# Shaping a minibinder against a Desulfovibrionaceae toxin

How can a small helical protein hold a surface that mixes oily and charged groups? This site on a toxin from Desulfovibrionaceae sets aromatic rings beside glutamates and arginines. Covering a ring shelters it from water, but burying a charge is costly unless the binder supplies a partner.

The target, possibly one domain of the toxin: MTPEQLANSYLAALWDGILPVNPIKFANAIGLQVIPEESLQGCNRSGEYREGVIAFNPGHHSNRTRFTVAHELGHHALQHGPSARETHSFGYSWKEQQANEFAASLIMPREAITQLLSEGVTNLNDMARSFGVSPRAMEIRLERLGYL

The starting binder, with 68 residues in three helices and their loops: MRSRVEEILRRFERQFPTSEAREEFLRRFREALAEAEREGWTEEELERYLEELMALAVKWWREQMAAD

This is the structural model for those sequences.
């Protein structure tokens, strides 16, 4: 199952259909705790996935926190485990790439994009605001999906 | 070893979020190959450098997606 297919299965099972997507609700629904962790702020780290817990930097903007929680949830959903940073040839970078793709797919669902377009929401900034992402993140997602 | 690196690069190049990022990564990789030949890097040293380059590219994508 690809990261997008897995994100779609989470959306189908757990999403209330309201934008912006709240990945904290998904994490809580499957038994994970999402907690602010001040030590991440001290070392300027965004987040961490560990057994039963997704930690995030409480000093970060909500857009960043949303993507961060989705990224760490991706490690759980993709079965990367607590040793996701364990190194072997390209294994670490590949796992991080898969988590990025899961997060982007969860936060900016392909179906929600097509729905917004069908409703006449075509302005990049307006779409970005609907999803709770920066215009740059929205642009990257659209280009990756072939709309740009 | 070289063919393994090329296989991994093929896997990653389609995962870049934009064609601009992909071309920048490929340019840096070609520069690294030239430097490795000129400086006499081992295959292990080249692989380690490529792992670092890919980690930076993946981190860059994450930062763009998470930007405020």
């Amino acid at each position: 199952m690809t990261p997008e297919q897995l994100a779609n299965s989470y959306l189908a099972a757990l999403w209330d259909g309201i934008l912006p997507v709240n990945p904290i609700k998904f994490a809580n629904a499957i038994g994970l705790q999402v907690i602010p962790e001040e030590s991440l702020q001290g070392c300027n780290r965004s987040g961490e996935y560990r057994e039963g817990v997704i930690a995030f930097n409480p000093g970060h903007h909500s857009n960043r926190t949303r993507f961060t929680v989705a990224h760490e949830l991706g490690h759980h959903a993709l079965q990367h485990g607590p040793s996701a940073r364990e190194t072997h040839s390209f294994g670490y970078s590949w796992k991080e790439q898969q988590a990025n793709e899961f997060a982007a797919s969860l936060i900016m669902p392909r179906e929600a994009i097509t729905q917004l377009l069908s409703e006449g929401v075509t302005n990049l900034n307006d779409m970005a605001r609907s999803f709770g992402v920066s215009p740059r993140a929205m642009e990257i997602r659209l280009e990756r999906l072939g709309y740009l | 070893m070289r063919s393994r690196v090329e296989e991994i690069l093929r896997r990653f190049e389609r995962q870049f979020p934009t064609s601009e990022a992909r071309e920048e990564f490929l340019r840096r990789f070609r520069e690294a190959l030239a430097e490795a030949e000129r400086e006499g890097w081992t295959e292990e040293e080249l692989e380690r450098y490529l792992e670092e380059l890919m980690a930076l590219a993946v981190k860059w994508w994450r930062e763009q997606m998470a930007a405020d």

Every structure and binding effect here is a computed prediction, with nothing measured. Each variant is built on the best design so far and compared with it, and all swaps are in the binder.

## 1. W61F and R62M

In helix 3, W61 lies against the target's Q97, N100, E101 and R144. R62 touches target F67 and H71 and forms salt bridges with E72 and E96. What happens with a smaller ring and no charge?

The predicted effect is about neutral, and the starting design stays. The model cannot place this variant reliably, so the tie is weak evidence that either residue is dispensable.

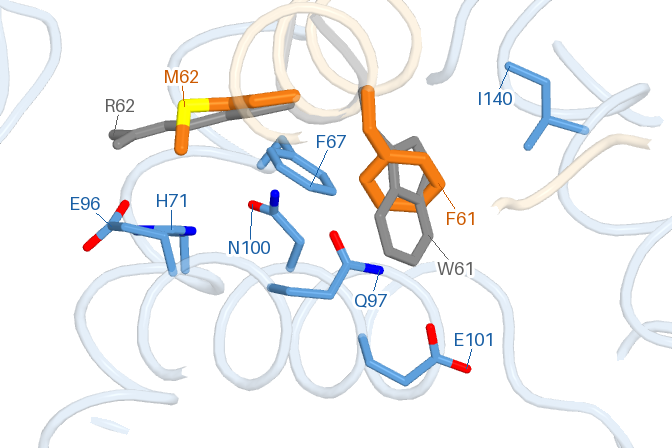
W61F and R62M near target F67, H71, E96 and Q97, with old side chains gray, new ones orange and target residues blue. In every panel, a dashed line is a polar contact in that particular model; the text counts only contacts that most of the models share.

## 2. I8L and K59D

I8, in helix 1, rests on the target's F90, while K59 in helix 3 has no steady partner. How do a reshaped hydrocarbon and a reversed charge fare?

The predicted effect is positive, and both swaps are kept. L8 still meets F90, now joined by binder F12, and D59 hydrogen-bonds to target Y92, although binder R62 loses its hydrogen bond to target H71. The carboxylate plausibly suits the tyrosine hydroxyl, but the credit cannot be divided.

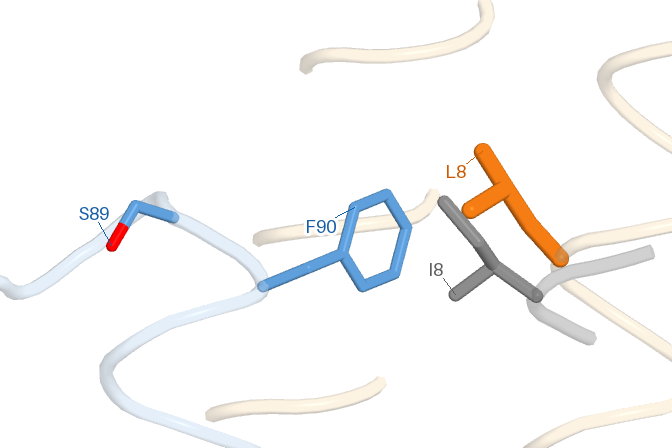
I8L beside target S89 and F90.

## 3. E52R

E52, in helix 3, makes no lasting target contact. Does arginine here make a difference?

It is expected to help and is carried forward. R52 lies against the target's H88, while binder F12 leaves target F90. Arginine's length and flat tip probably let it reach a ring that glutamate misses.

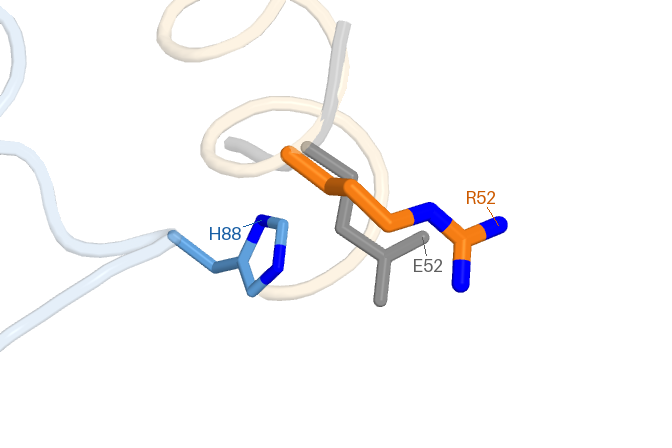
E52R beside target H88.

## 4. S19N and R52V

S19, in helix 2, hydrogen-bonds to the target's E143 through both backbone and side chain, and R52 touches target H88. What do an amide and a short branched side chain bring?

The predicted effect is strongly negative, with no dependable placement on the target. Valine is probably too short to reach H88, but asparagine could also be responsible.

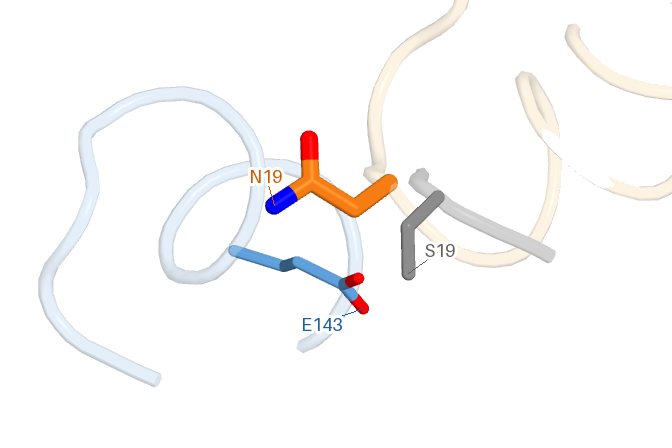
S19N near target E143, with the variant laid onto the earlier design's pose.

## 5. F16Y and S19R

F16, in the loop after helix 1, bonds through its backbone to the target's R144, while S19 holds target E143. What follows from adding a hydroxyl and a positive charge?

This variant is less likely to bind, by the model. The backbone bonds survive and R19 forms a salt bridge with E143, but binder L8, F12 and P17 lose target F90, W94 and I140, respectively. Those nonpolar losses may outweigh the new charge pair.

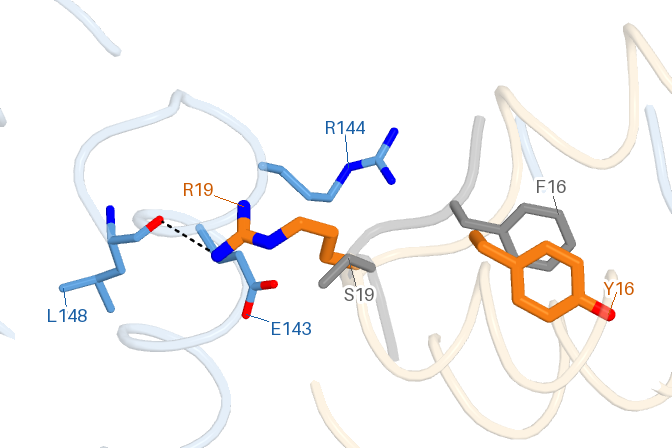
F16Y and S19R near target E143, R144 and L148.

## 6. R4K and R62M

R4, in helix 1, has no regular partner. R62 touches the target's H71 and pairs with its E96. How do lysine and methionine compare?

The pair is expected to hurt greatly, and the model finds no convincing arrangement. Losing the salt bridge is a plausible cause, though R62M was also part of variant 1's uncertain tie, and R4K is not tested alone.

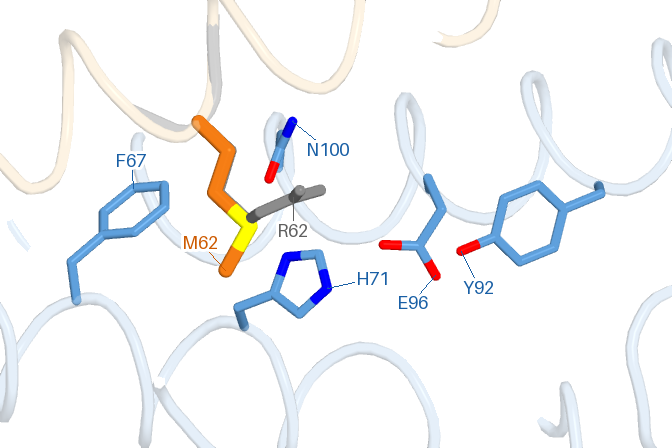
R62M near target F67, H71 and E96.

## 7. S19G and V58I

S19 bonds to the target's E143. V58, in helix 3, sits against target E96 and Q97, with a backbone hydrogen bond to N100. What if one shrinks and the other grows?

Predicted binding falls sharply. G19 only grazes E143, and I58 adds contact with target S93 but loses the N100 bond. Binder F12 and F16 also lose contacts. Glycine may loosen the helix, or isoleucine may crowd a snug spot.

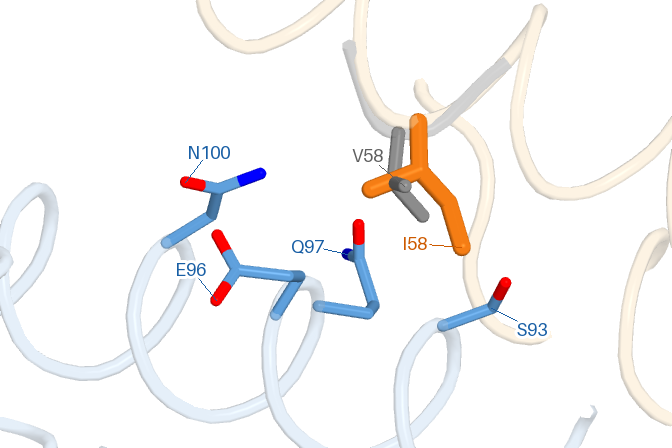
V58I among target S93, E96, Q97 and N100.

## 8. D59S

D59 hydrogen-bonds to the target's Y92. Can serine, also small and polar, do the same job?

The predicted effect is strongly negative. S59 has no steady partner, and hydrogen bonds from binder S19 to target E143 and binder A55 to target S93 disappear, although R62 gains polar contacts. This lone swap suggests that aspartate's reach and charge matter.

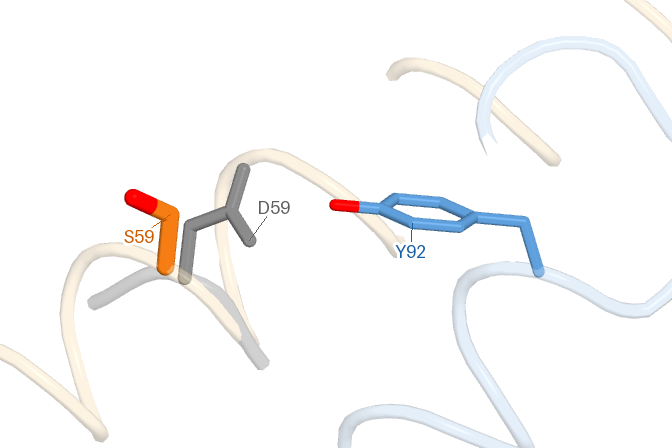
D59S beside target Y92.

## 9. P17L

P17, in the first loop, leans on the target's I140. How does a larger hydrophobic residue fare?

It is expected to hurt badly. L17 touches both I140 and target R144, yet binder F16, S19 and A55 each lose a hydrogen bond to the target. Proline's rigid ring probably holds the loop in a useful shape.

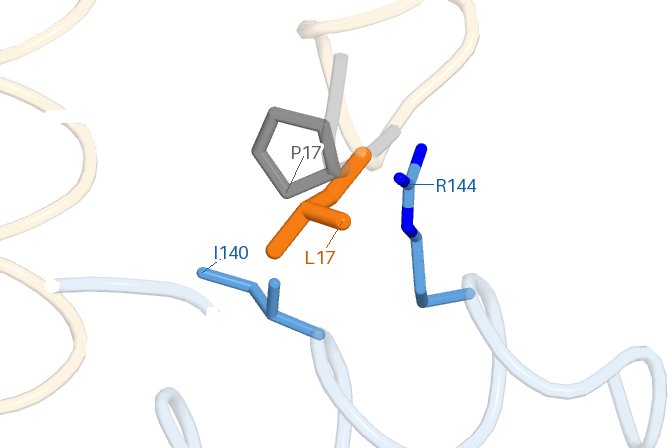
P17L near target I140 and R144.

## 10. D68E

D68, the binder's last residue, rests against the target's H61. Does one extra methylene matter?

By the model, this variant is much less likely to bind. E68 still touches H61, but farther back, binder A55 loses target Y92 and S93, and V58 loses its bond to target N100. Helix 3 may shift, though the local contact does not explain why.

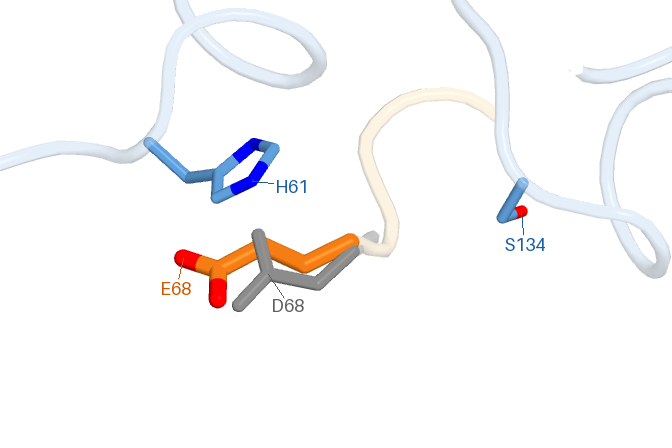
D68E near target H61 and S134.

## 11. R14E and E63Y

R14, in the first loop, makes a backbone hydrogen bond to the target's R144. E63, in helix 3, forms a salt bridge with target R64. What comes of reversing one charge and trading the other for a ring?

The predicted effect is strongly negative, and the binder's position becomes uncertain. Tyrosine cannot replace the salt bridge, which may be the cause, but R14E could contribute.

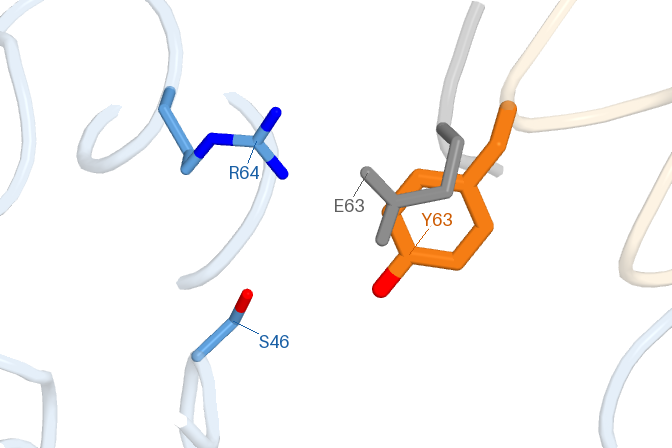
E63Y near target S46 and R64, with the variant laid onto the earlier design's pose.

## 12. S19R and M54L

S19 bonds to the target's E143, and M54 in helix 3 lies on target F90. How do arginine and leucine do together?

They are expected to help greatly, and both are kept. R19 retains only the backbone bond to E143, and L54 just brushes target S93. Binder E51 gains a hydrogen bond to the S93 backbone and R62 meets target F67, although D59 now sits near the like-charged target E96.

Leucine may let helix 3 settle better. S19R was also in the unfavorable variant 5, so its effect may depend on its partner, and neither swap is isolated.

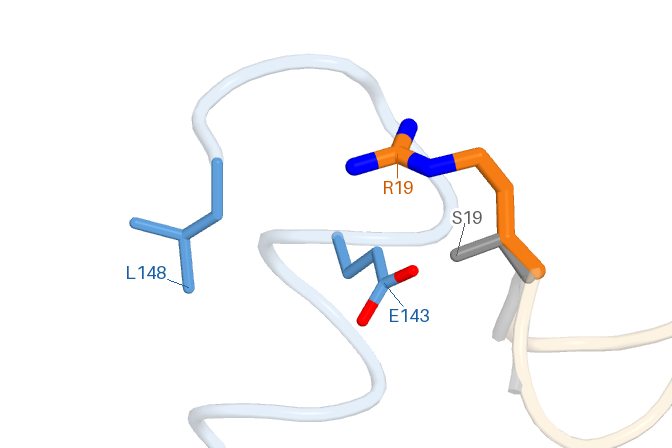
S19R near target E143 and L148.

## 13. R14Q and E51M

R14's backbone bonds to the target's R144. E51, in helix 3, touches target F90 and hydrogen-bonds to both the backbone and side chain of S93. What if both become neutral?

The predicted effect is negative. Q14 keeps the backbone bond, while M51 touches target S89 and F90 without bonding to S93. Binder R11 also leaves target W94. Added nonpolar contact apparently does not make up for these losses.

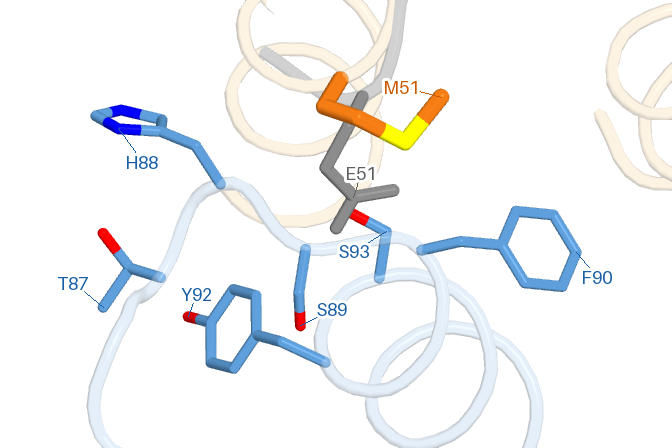
E51M near target S89, F90 and S93.

## 14. F16E and E47R

F16 bonds through its backbone to the target's R144, and E47 in helix 3 touches target F90. What does an acid near R144 do alongside this charge reversal?

Binding becomes much less likely, by the model, and no trustworthy complex emerges. The phenyl ring may support the binder's own loop, but there are no reliable contacts to identify the cause.

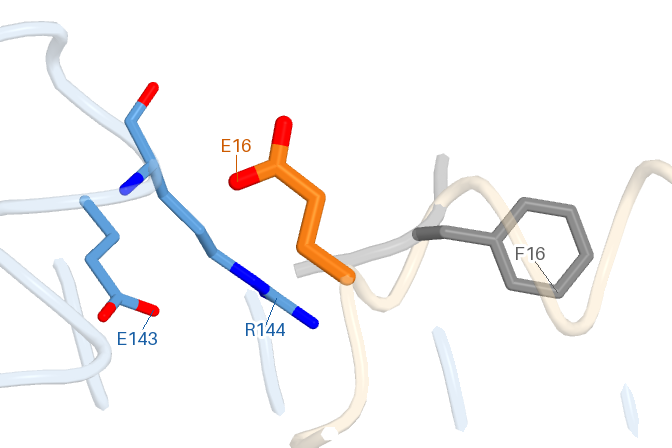
F16E near target E143 and R144.

## 15. A21F and E51N

A21, in helix 2, has no steady target contact, while E51 meets the target's F90 and S93. How do a bulky ring and a shorter amide fare?

The pair is expected to hurt a great deal. F21 finds no partner. N51 touches target S89 and F90 and bonds to the F90 backbone instead of S93. Asparagine may be too short to keep the original bonds, though F21 could also disturb the fold.

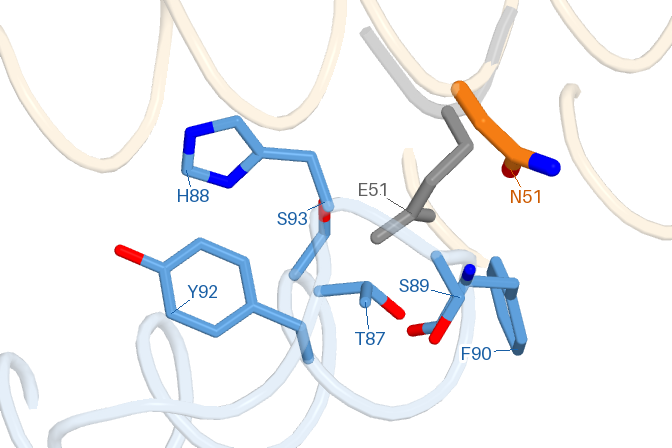
E51N near target S89, F90 and S93.

## 16. Q15M and R62G

Q15, in the first loop, lies against the target's W94 and hydrogen-bonds to its Q97 and R144. R62 touches target F67 and H71 and pairs with E96. What happens without these polar groups?

The predicted effect is negative. M15 keeps contact with W94 and Q97 but makes no hydrogen bonds, and G62 scarcely reaches target F67 and N100. Binder E51 also releases target S93. Any of these polar losses could contribute.

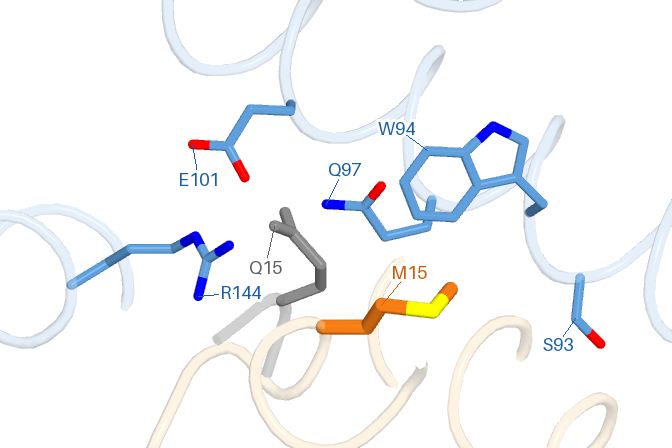
Q15M near target W94, Q97 and R144.

## 17. A66L and A67L

A66, at the end of helix 3, sits against the target's R64 and F67. A67 lightly touches target N63, R64 and S134. What do two leucines change?

They are expected to hurt severely. L66 adds a backbone bond to R64 but leaves F67, and L67 reaches target R136, while binder E51 loses its bonds to target S93. The added bulk may lever the helix out of place.

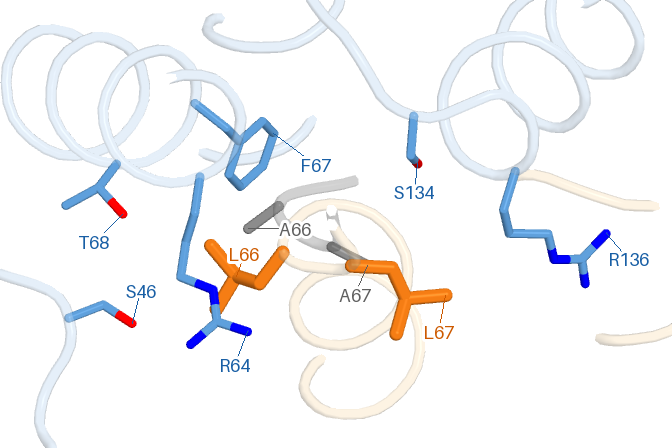
A66L and A67L near target R64, F67, S134 and R136.

## 18. Q15M and E51N

Q15 meets the target's W94, Q97 and R144, and E51 meets its F90 and S93. What do these previously tried swaps do together?

The predicted effect is strongly negative. M15 touches target S93 and Q97, and N51 touches S89 and F90, but neither makes a hydrogen bond. Binder M15 and F12 both lose target W94. Weakening two separate anchors probably explains the drop.

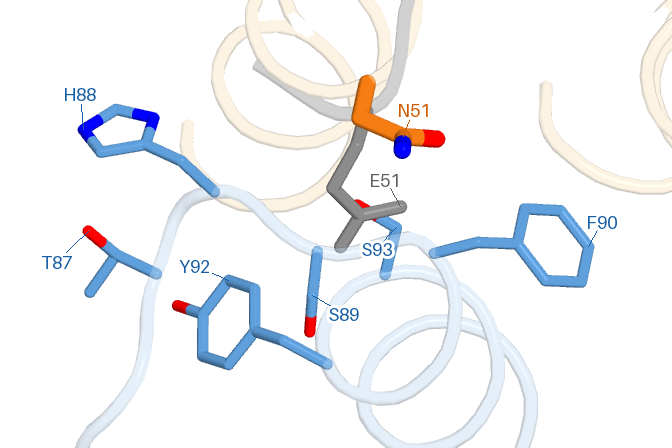
E51N near target S89, F90 and S93.

## What this target wants

The best design overall is variant 12, carrying I8L, S19R, E52R, M54L and K59D. Its interface is confidently modelled, and it is predicted to be far more likely to bind than the start.

Its sequence: MRSRVEELLRRFERQFPTREAREEFLRRFREALAEAEREGWTEEELERYLERLLALAVDWWREQMAAD

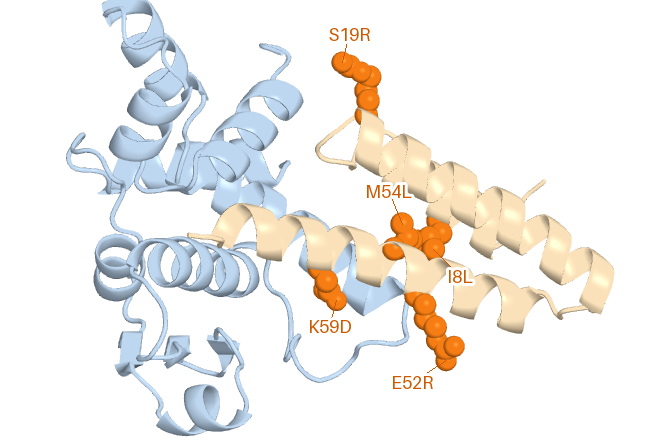
The final complex, with the target pale blue, the binder pale orange and side chains that differ from the start as orange spheres.

The predictions favor nonpolar cover for the target's exposed hydrophobic groups. Binder L8 meets target F90, F12 meets W94, and M65 lies among F67, A104, A137 and I140, though the last two binder residues are never varied.

They also favor well-placed polar partners: binder D59 for target Y92, E51 for S93, Q15 for Q97 and R144, R62 for E96, and E63 for R64. Of these, only D59 is tested alone. Single swaps also support arginine at binder position 52, although its H88 contact is not steady in the final model, and proline at 17, in the loop whose backbone holds target R144.

The predictions argue against stripping those polar groups, lengthening D68 or enlarging A66 and A67 together. A new contact is worth little in these models if it costs established ones elsewhere.